Nanobody design against a Paludibaculum antibiotic biosynthesis monooxygenase

The target is an antibiotic biosynthesis monooxygenase from Paludibaculum, or possibly one domain of it. The site is a helical stretch and the loop that follows it.

Target sequence: MIAQPGKEEMVRQELLSLIEPTRAEAGNVDYFLHESIESPGHFLFYENWVSEEALAEHAQTPYLQRLGSLVPVMLTGAPRLFKLRRLA

Starting nanobody: QVQLQESGGGLVQAGGSLRLSCAASAAISSFRFIGWYRQAPGKERAAAAAAYKDGSTYAADSVKGRFTISRDNAKNTVYLQMNSLKPEDTAVYYCAAGDRKSLLGVYWGQGTQVTVSS

Computed backbone of the complex, before any changes:
């Protein structure tokens, strides 16, 4: 996720607001927000979920739906999702 | 599964106008947003304008006052009226729709080239 120029703090606060409600979801295992040291305003979530169904339920929460409507306003491009398998 | 089909791009002289159309295969009211992103050579794709279910709209500062987004729900079509075009508006324009069912997913059209010559 990349904030539009001048909106970095707004984006940071919007993403931080997801932490507590997300970690309270029964299906959430890990939920960590990172900001790039070299490129302030570039953000990344590292997440683990018990199932794809749990992730789908997360996507339907009011706070994720709200974040989704803010994508054109506060981000450059669109968020990218990578599904990963842990190797180590 | 959702298809977005753009039309209306082309070559136009600076100061001219174009209207882009995007036909959606699903009701446009079912999206978080529907609108237009653009990608100039060497740059990241960024939103130019978007329309929301409640009738509100967004336009990037670089196009405010020149671009107007509108929609026809009966035709499942969104339009971008582009006036007072500048060479800086040269880009591939993508119809984009925010998917309500996936995690922040965006559906994309194939893109239509808009070229503004001096």
């Amino acid at each position: 996720m990349i904030a539009q120029p001048g909106k970095e703090e707004m984006v940071r606060q919007e993403l931080l607001s997801l932490i507590e409600p997300t970690r309270a979801e029964a299906g959430n295992v890990d939920y960590f927000l990172h900001e790039s040291i070299e490129s302030p305003g570039h953000f990344l979530f590292y997440e683990n979920w018990v199932s794809e169904e749990a992730l789908a339920e997360h996507a339907q929460t009011p706070y994720l739906q709200r974040l989704g409507s803010l994508v054109p306003v506060m981000l450059t491009g669109a968020p990218r999702l990578f599904k990963l398998r842990r190797l180590a | 599964q959702v298809q977005l089909q753009e039309s209306g791009g082309g070559l136009v002289q600076a100061g001219g106008s174009l209207r882009l159309s995007c036909a959606a295969s699903a009701a446009i009211s079912s999206f978080r947003f529907i609108g237009w992103y653009r990608q100039a050579p060497g740059k990241e794709r960024a939103a130019a304008a978007a329309a929301y279910k409640d009738g509100s709209t967004y336009a990037a500062d670089s196009v405010k006052g020149r671009f107007t987004i509108s929609r026809d729900n009966a035709k499942n079509t969104v339009y971008l009226q582009m006036n007072s075009l500048k060479p800086e508006d040269t880009a591939v324009y993508y119809c984009a729709a925010g998917d309500r069912k996936s995690l922040l997913g965006v559906y994309w059209g194939q893109g239509t080239q808009v070229t503004v010559s001096s």

Nothing here is measured: the complexes are predicted, and each mutation is judged by how its modelled interface scores. Numbering runs sequentially along each chain, with no antibody scheme, and all mutations are in the binder.

At the start, the binder's CDR1 and CDR2 lie along the target's helical surface from Q65 to V73. CDR3 covers a largely hydrophobic patch including target L64, P79 and L81, and the framework reaches target P72, G77 and A78.

Step 1, R32N/Y58S/L103F, scores about level with the starting design, which is kept. In a different pose, N32 in CDR1 hydrogen bonds to target Q60 instead of Q65. S58 in CDR2 loses target P72 and V73, and F103 in CDR3 keeps target L81 but leaves A59 and L64. The contacts do not explain why these losses cost so little.

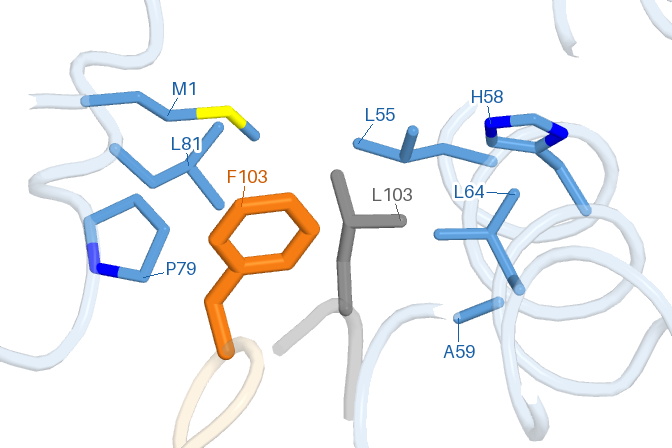
L103F near target A59, L64 and L81, with the old side chain gray, the new one orange and target residues blue. Throughout, dashed lines are the polar contacts of just the one model drawn; a bond that most other predictions lack is treated as absent in the text.

Step 2, F33N, is predicted to be harmful. The CDR1 phenylalanine rests against target P72, and with asparagine the binder cannot be placed reliably. A small polar amide is probably a poor partner for the nonpolar proline ring.

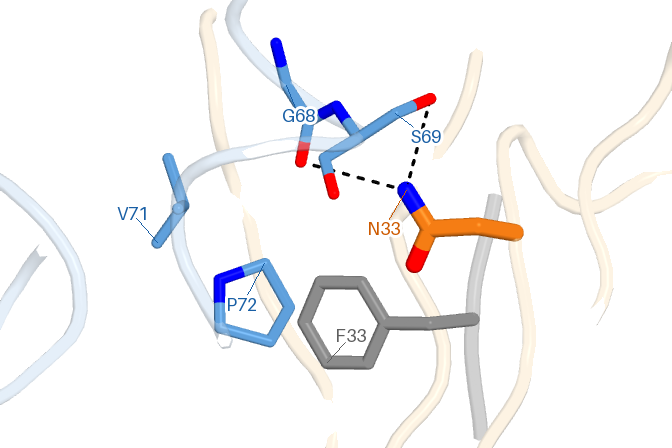
F33N beside target G68, S69, V71 and P72.

Step 3, R32K/R100A/L104F, is predicted to be harmless but no gain, and is not kept. K32 and A100 lose the hydrogen bonds their positions made to the target helix, while F104 adds target M1, G68 and V71 to the leucine's contacts. The pose shifts, taking binder F33 off target P72 and the framework off target G77. Gains and losses may cancel.

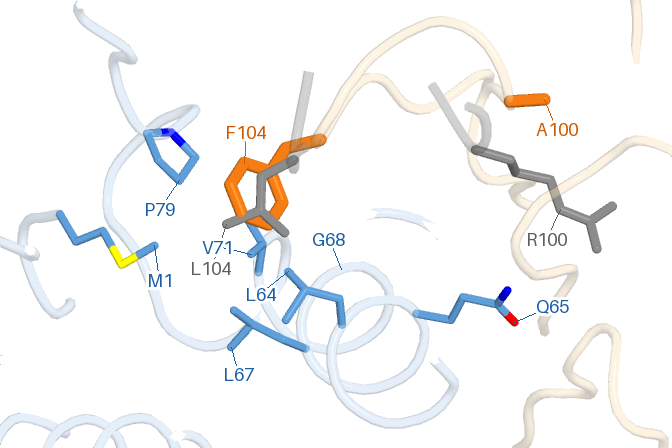
L104F and R100A with target M1, L64, Q65, L67 and P79.

Step 4, G98L, is superior by the score and becomes the running best. The CDR3 glycine has no lasting contact, whereas leucine reaches target G68, which binder R32 gives up. Binder L103 also gains target L55. A glycine leaves a helix surface open, and the leucine plausibly fills that space.

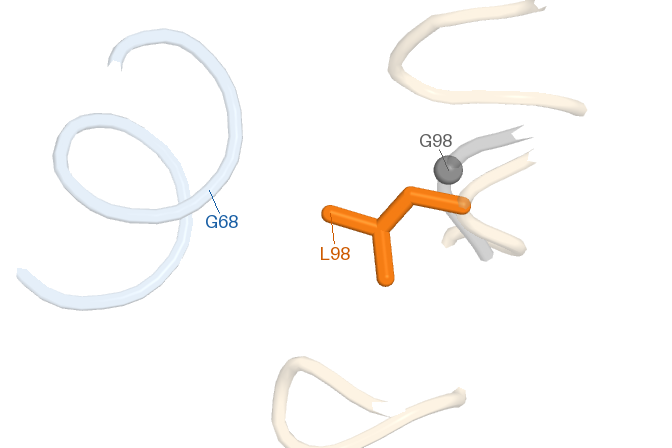
G98L and target G68.

Step 5, F33W/S102D/V106E, is far superior by the score and is carried forward with G98L. W33 keeps the phenylalanine's contacts with target V71 and P72 and adds a hydrogen bond to the G68 backbone, something an indole NH can offer and a phenyl ring cannot. In CDR3, E106 extends valine's contact with target A78 to G77 and bonds to the A78 backbone, while D102 drops a faint contact with target A59.

The pose shifts too. Binder R32 settles over target G68 and S69, and framework Y37 bonds to the target V71 backbone, while the backbone bonds from binder R45 to target G77 and binder R100 to target Q60 disappear. The new hydrogen bonds may explain the gain, but no single mutation can be credited.

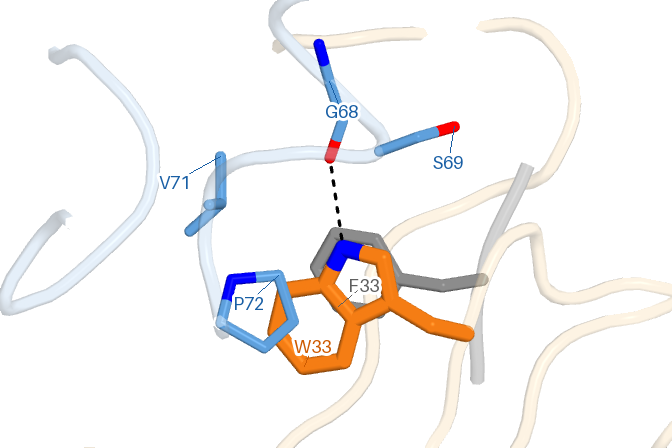
F33W with target G68, S69, V71 and P72.

Step 6, R32I, is predicted to be very harmful. Arginine lies across target Q65, G68 and S69, hydrogen bonding to Q65 and S69. Isoleucine only touches S69, and seems to lack both the reach and the donors that this polar patch suits.

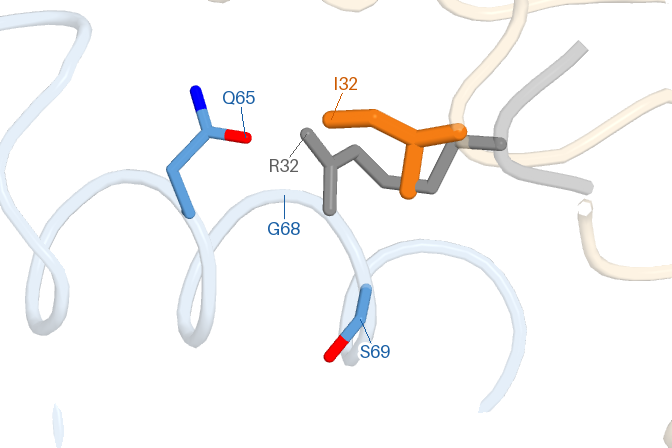
R32I beside target Q65, G68 and S69.

Step 7, W33Q, is far inferior by the score. The tryptophan bonds to target G68 and covers V71 and P72, but with glutamine no dependable pose emerges. Glutamine can also donate a hydrogen bond, so the broad ring is probably what is missed.

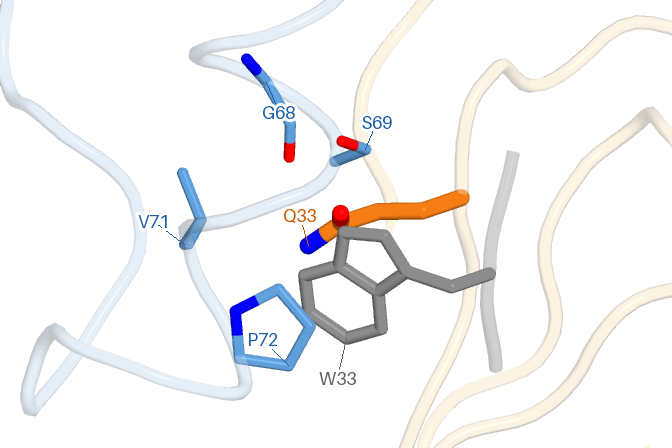
W33Q near target G68, S69, V71 and P72.

Step 8 tries R32A/Y52D/E106Y, and the predicted harm is large. The old side chains hydrogen bond to target Q65, S69 and A78, and without them the binder's placement is uncertain. Losing R32 could be enough, given step 6.

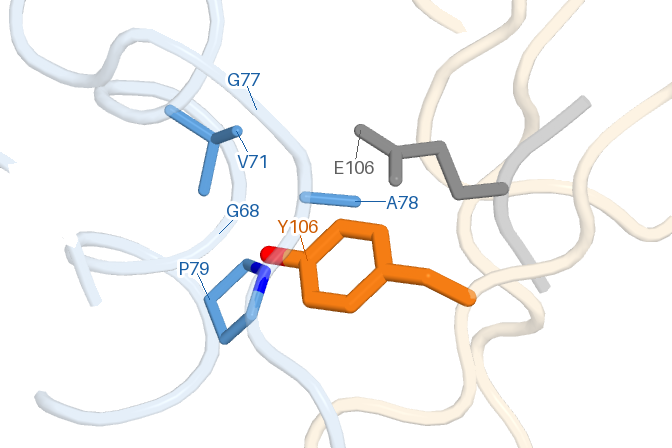
E106Y with target G77, A78 and P79.

Step 9, Y52N/K101Q, is far inferior to the running best by the score. Y52 in CDR2 leans on target S69 and bonds to its backbone, and the shorter asparagine does neither. Q101 only grazes target Q60, losing the backbone bond of K101. Binder W33 and Y37 also lose target V71, so the disturbance extends beyond the mutated positions.

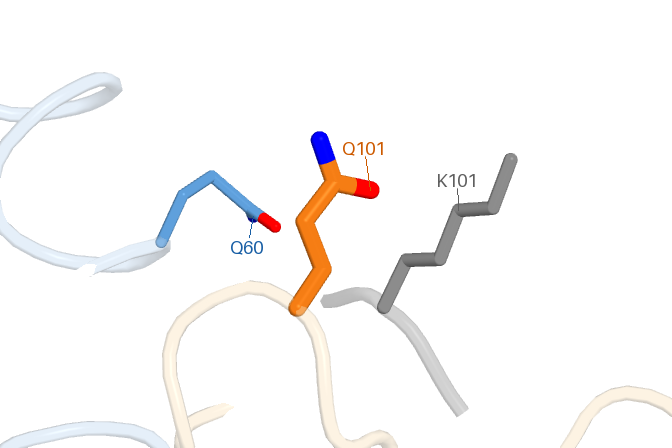
K101Q and target Q60.

Step 10, R32G, is predicted to be strongly harmful. Glycine retains none of arginine's contacts with target Q65, G68 and S69, and framework contacts with target T76 and Q4 lapse, as in step 6. The arginine may help set the angle of the whole binder.

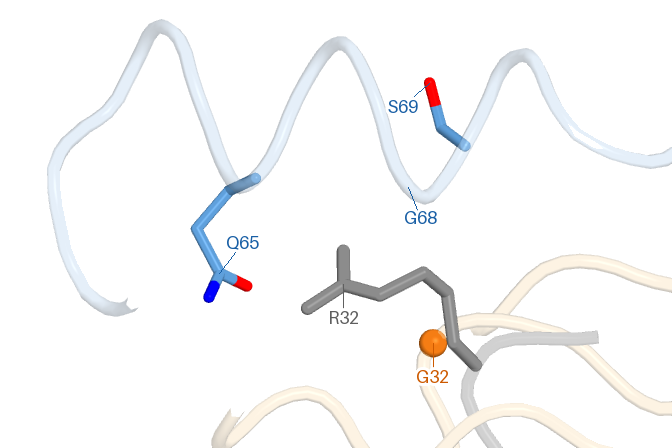
R32G near target Q65, G68 and S69.

In step 11, W33V/K101S makes the design far inferior by the score. No trustworthy pose remains to compare with the old bonds to target G68 and Q60. Valine is hydrophobic but has neither ring nor side-chain donor, a likely cause, though K101S may contribute.

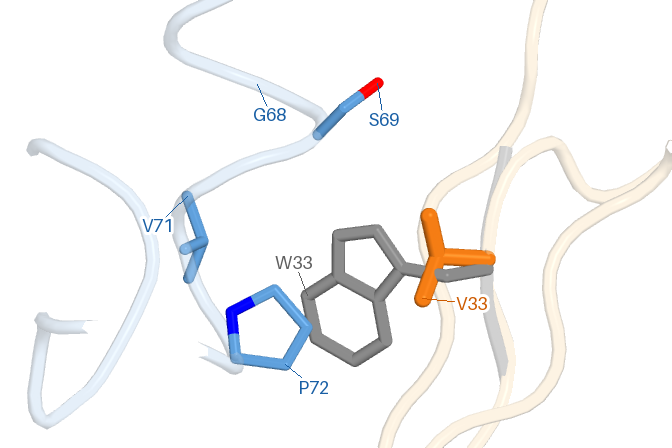
W33V laid onto the earlier design's pose, with target G68, S69, V71 and P72.

Step 12, Y52Q/Y58I/L103M, is predicted to do substantial harm. Q52 keeps the bond to the target S69 backbone but loses the ring's packing. I58 holds target P72 without V73, and M103 spreads from target L64 to L67, G68 and P79. Wider contact at one position does not ensure a better design.

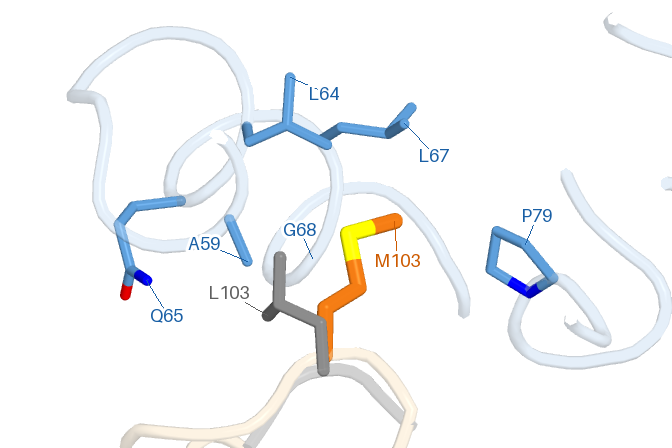
L103M among target L64, L67, G68 and P79.

Step 13, Y58I alone, is predicted to be harmless, and with no real change the running best stays. Isoleucine covers target P72 and V73 as tyrosine does, so a nonpolar side chain seems sufficient. The loss in step 12 thus probably comes from Y52Q, L103M or the combination.

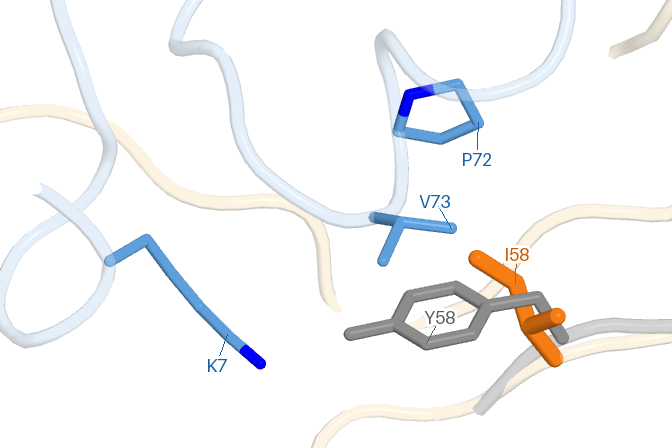
Y58I with target K7, P72 and V73.

Step 14, L98T/L103Y/E106M, is far inferior by the score. T98 loses target G68, and M106 stays against target G77 and A78 but cannot keep the backbone bond. Y103 adds target A59 to L64, while binder R45 and K101 lose their bonds to target T76 and Q60. The causes cannot be separated.

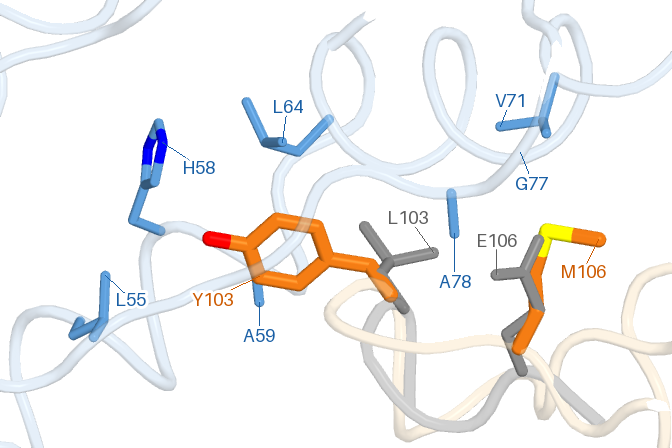
L103Y and E106M with target A59, L64, G77 and A78.

Step 15 brings L98I/Y52T/E106V, predicted to be very harmful. The old residues meet target G68, S69 and the G77–A78 loop, and the variant finds no convincing placement. All three replacements branch close to the backbone, which may limit their reach or fit.

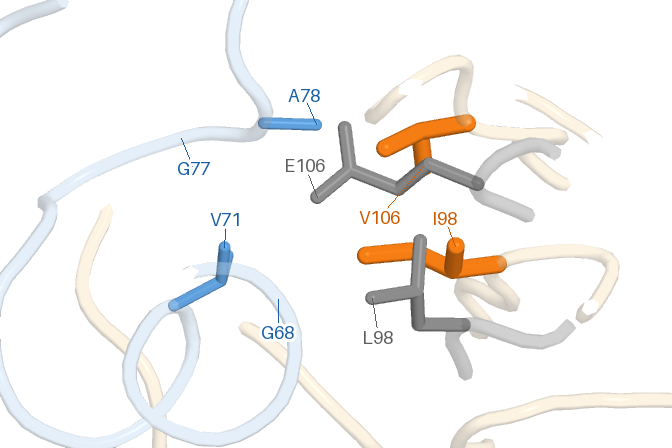
E106V and L98I near target G68, V71, G77 and A78.

With R32K/L98P, step 16 is far inferior by the score. Lysine keeps the charge and a bond to target Q65, but loses the bonds to S69 and the Q65 backbone. Proline leaves target G68 and may distort the base of CDR3. Either mutation could be responsible.

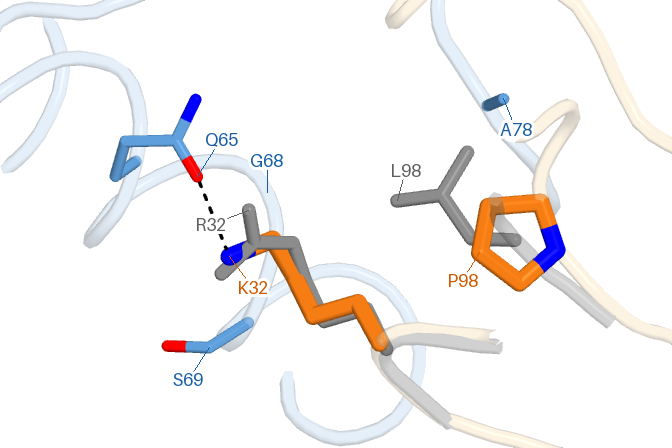
R32K and L98P with target Q65, G68 and S69.

Step 17, R32D/L98N/K101Y, is predicted to be severely harmful. D32 lets go of target Q65, G68 and S69, N98 only skims G68, and Y101 loses the backbone bond to target Q60. Together these probably loosen the hold along the helix.

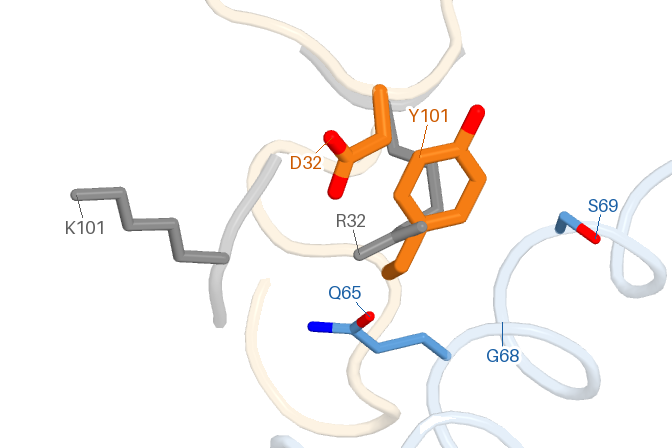
R32D and K101Y beside target Q65, G68 and S69.

Step 18, L103P/L104F, is predicted to be helpful and becomes the running best. P103 keeps target L64 and adds A59, and F104 keeps target L81 and adds P79. Binder R32 loses its bond to the target Q65 backbone but retains the side-chain bonds. Proline may steady the loop while the larger ring covers the hydrophobic patch, though neither is tested alone.

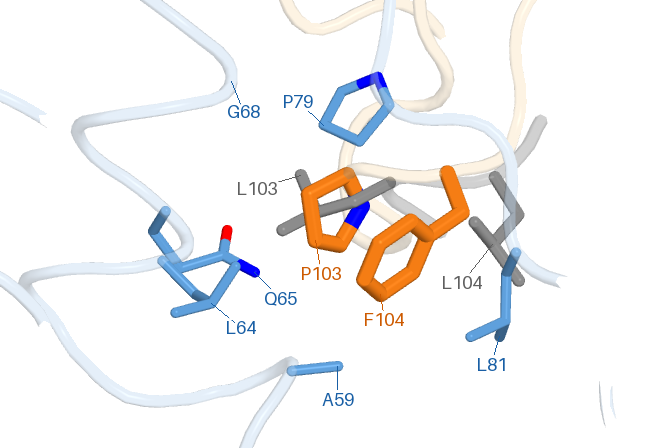
L103P and L104F among target A59, L64, P79 and L81.

The best design overall carries F33W/G98L/S102D/L103P/L104F/V106E. It is far superior to the start by the score, and its interface is predicted with confidence.

Final sequence: QVQLQESGGGLVQAGGSLRLSCAASAAISSFRWIGWYRQAPGKERAAAAAAYKDGSTYAADSVKGRFTISRDNAKNTVYLQMNSLKPEDTAVYYCAALDRKDPFGEYWGQGTQVTVSS

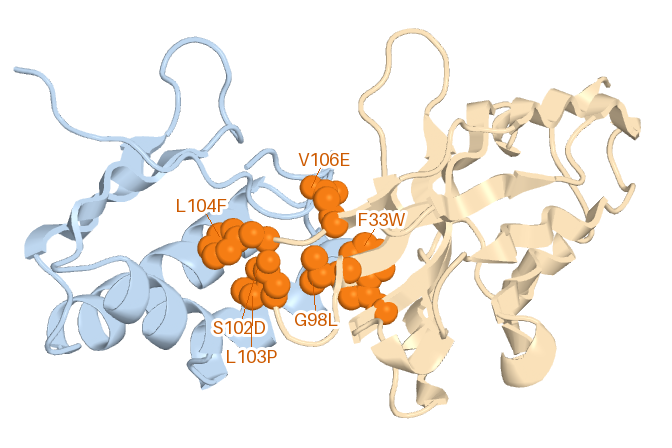
The whole final complex, target pale blue and binder pale orange, with side chains that differ from the start as orange spheres.

The predictions favor a binder that covers the target's helical surface from Q65 to P72 and hydrogen bonds to its exposed backbone. Single mutations give the clearest support to three binder positions: R32, long and rich in donors, for target Q65 and S69; W33, aromatic with a donor, for target G68, V71 and P72; and L98, nonpolar, over target G68. Binder position 58 accepts tyrosine or isoleucine against target P72 and V73.

On evidence from combined mutations only, the predictions also favor binder Y52 on target S69, E106 at the target A78 backbone, and P103 with F104 on the patch formed by target A59, L64, P79 and L81. They disfavor small or polar nonaromatic side chains at binder position 33, replacing R32 once it spans target Q65 to S69, and combinations that give up Y52 or L98, even when these add contacts elsewhere.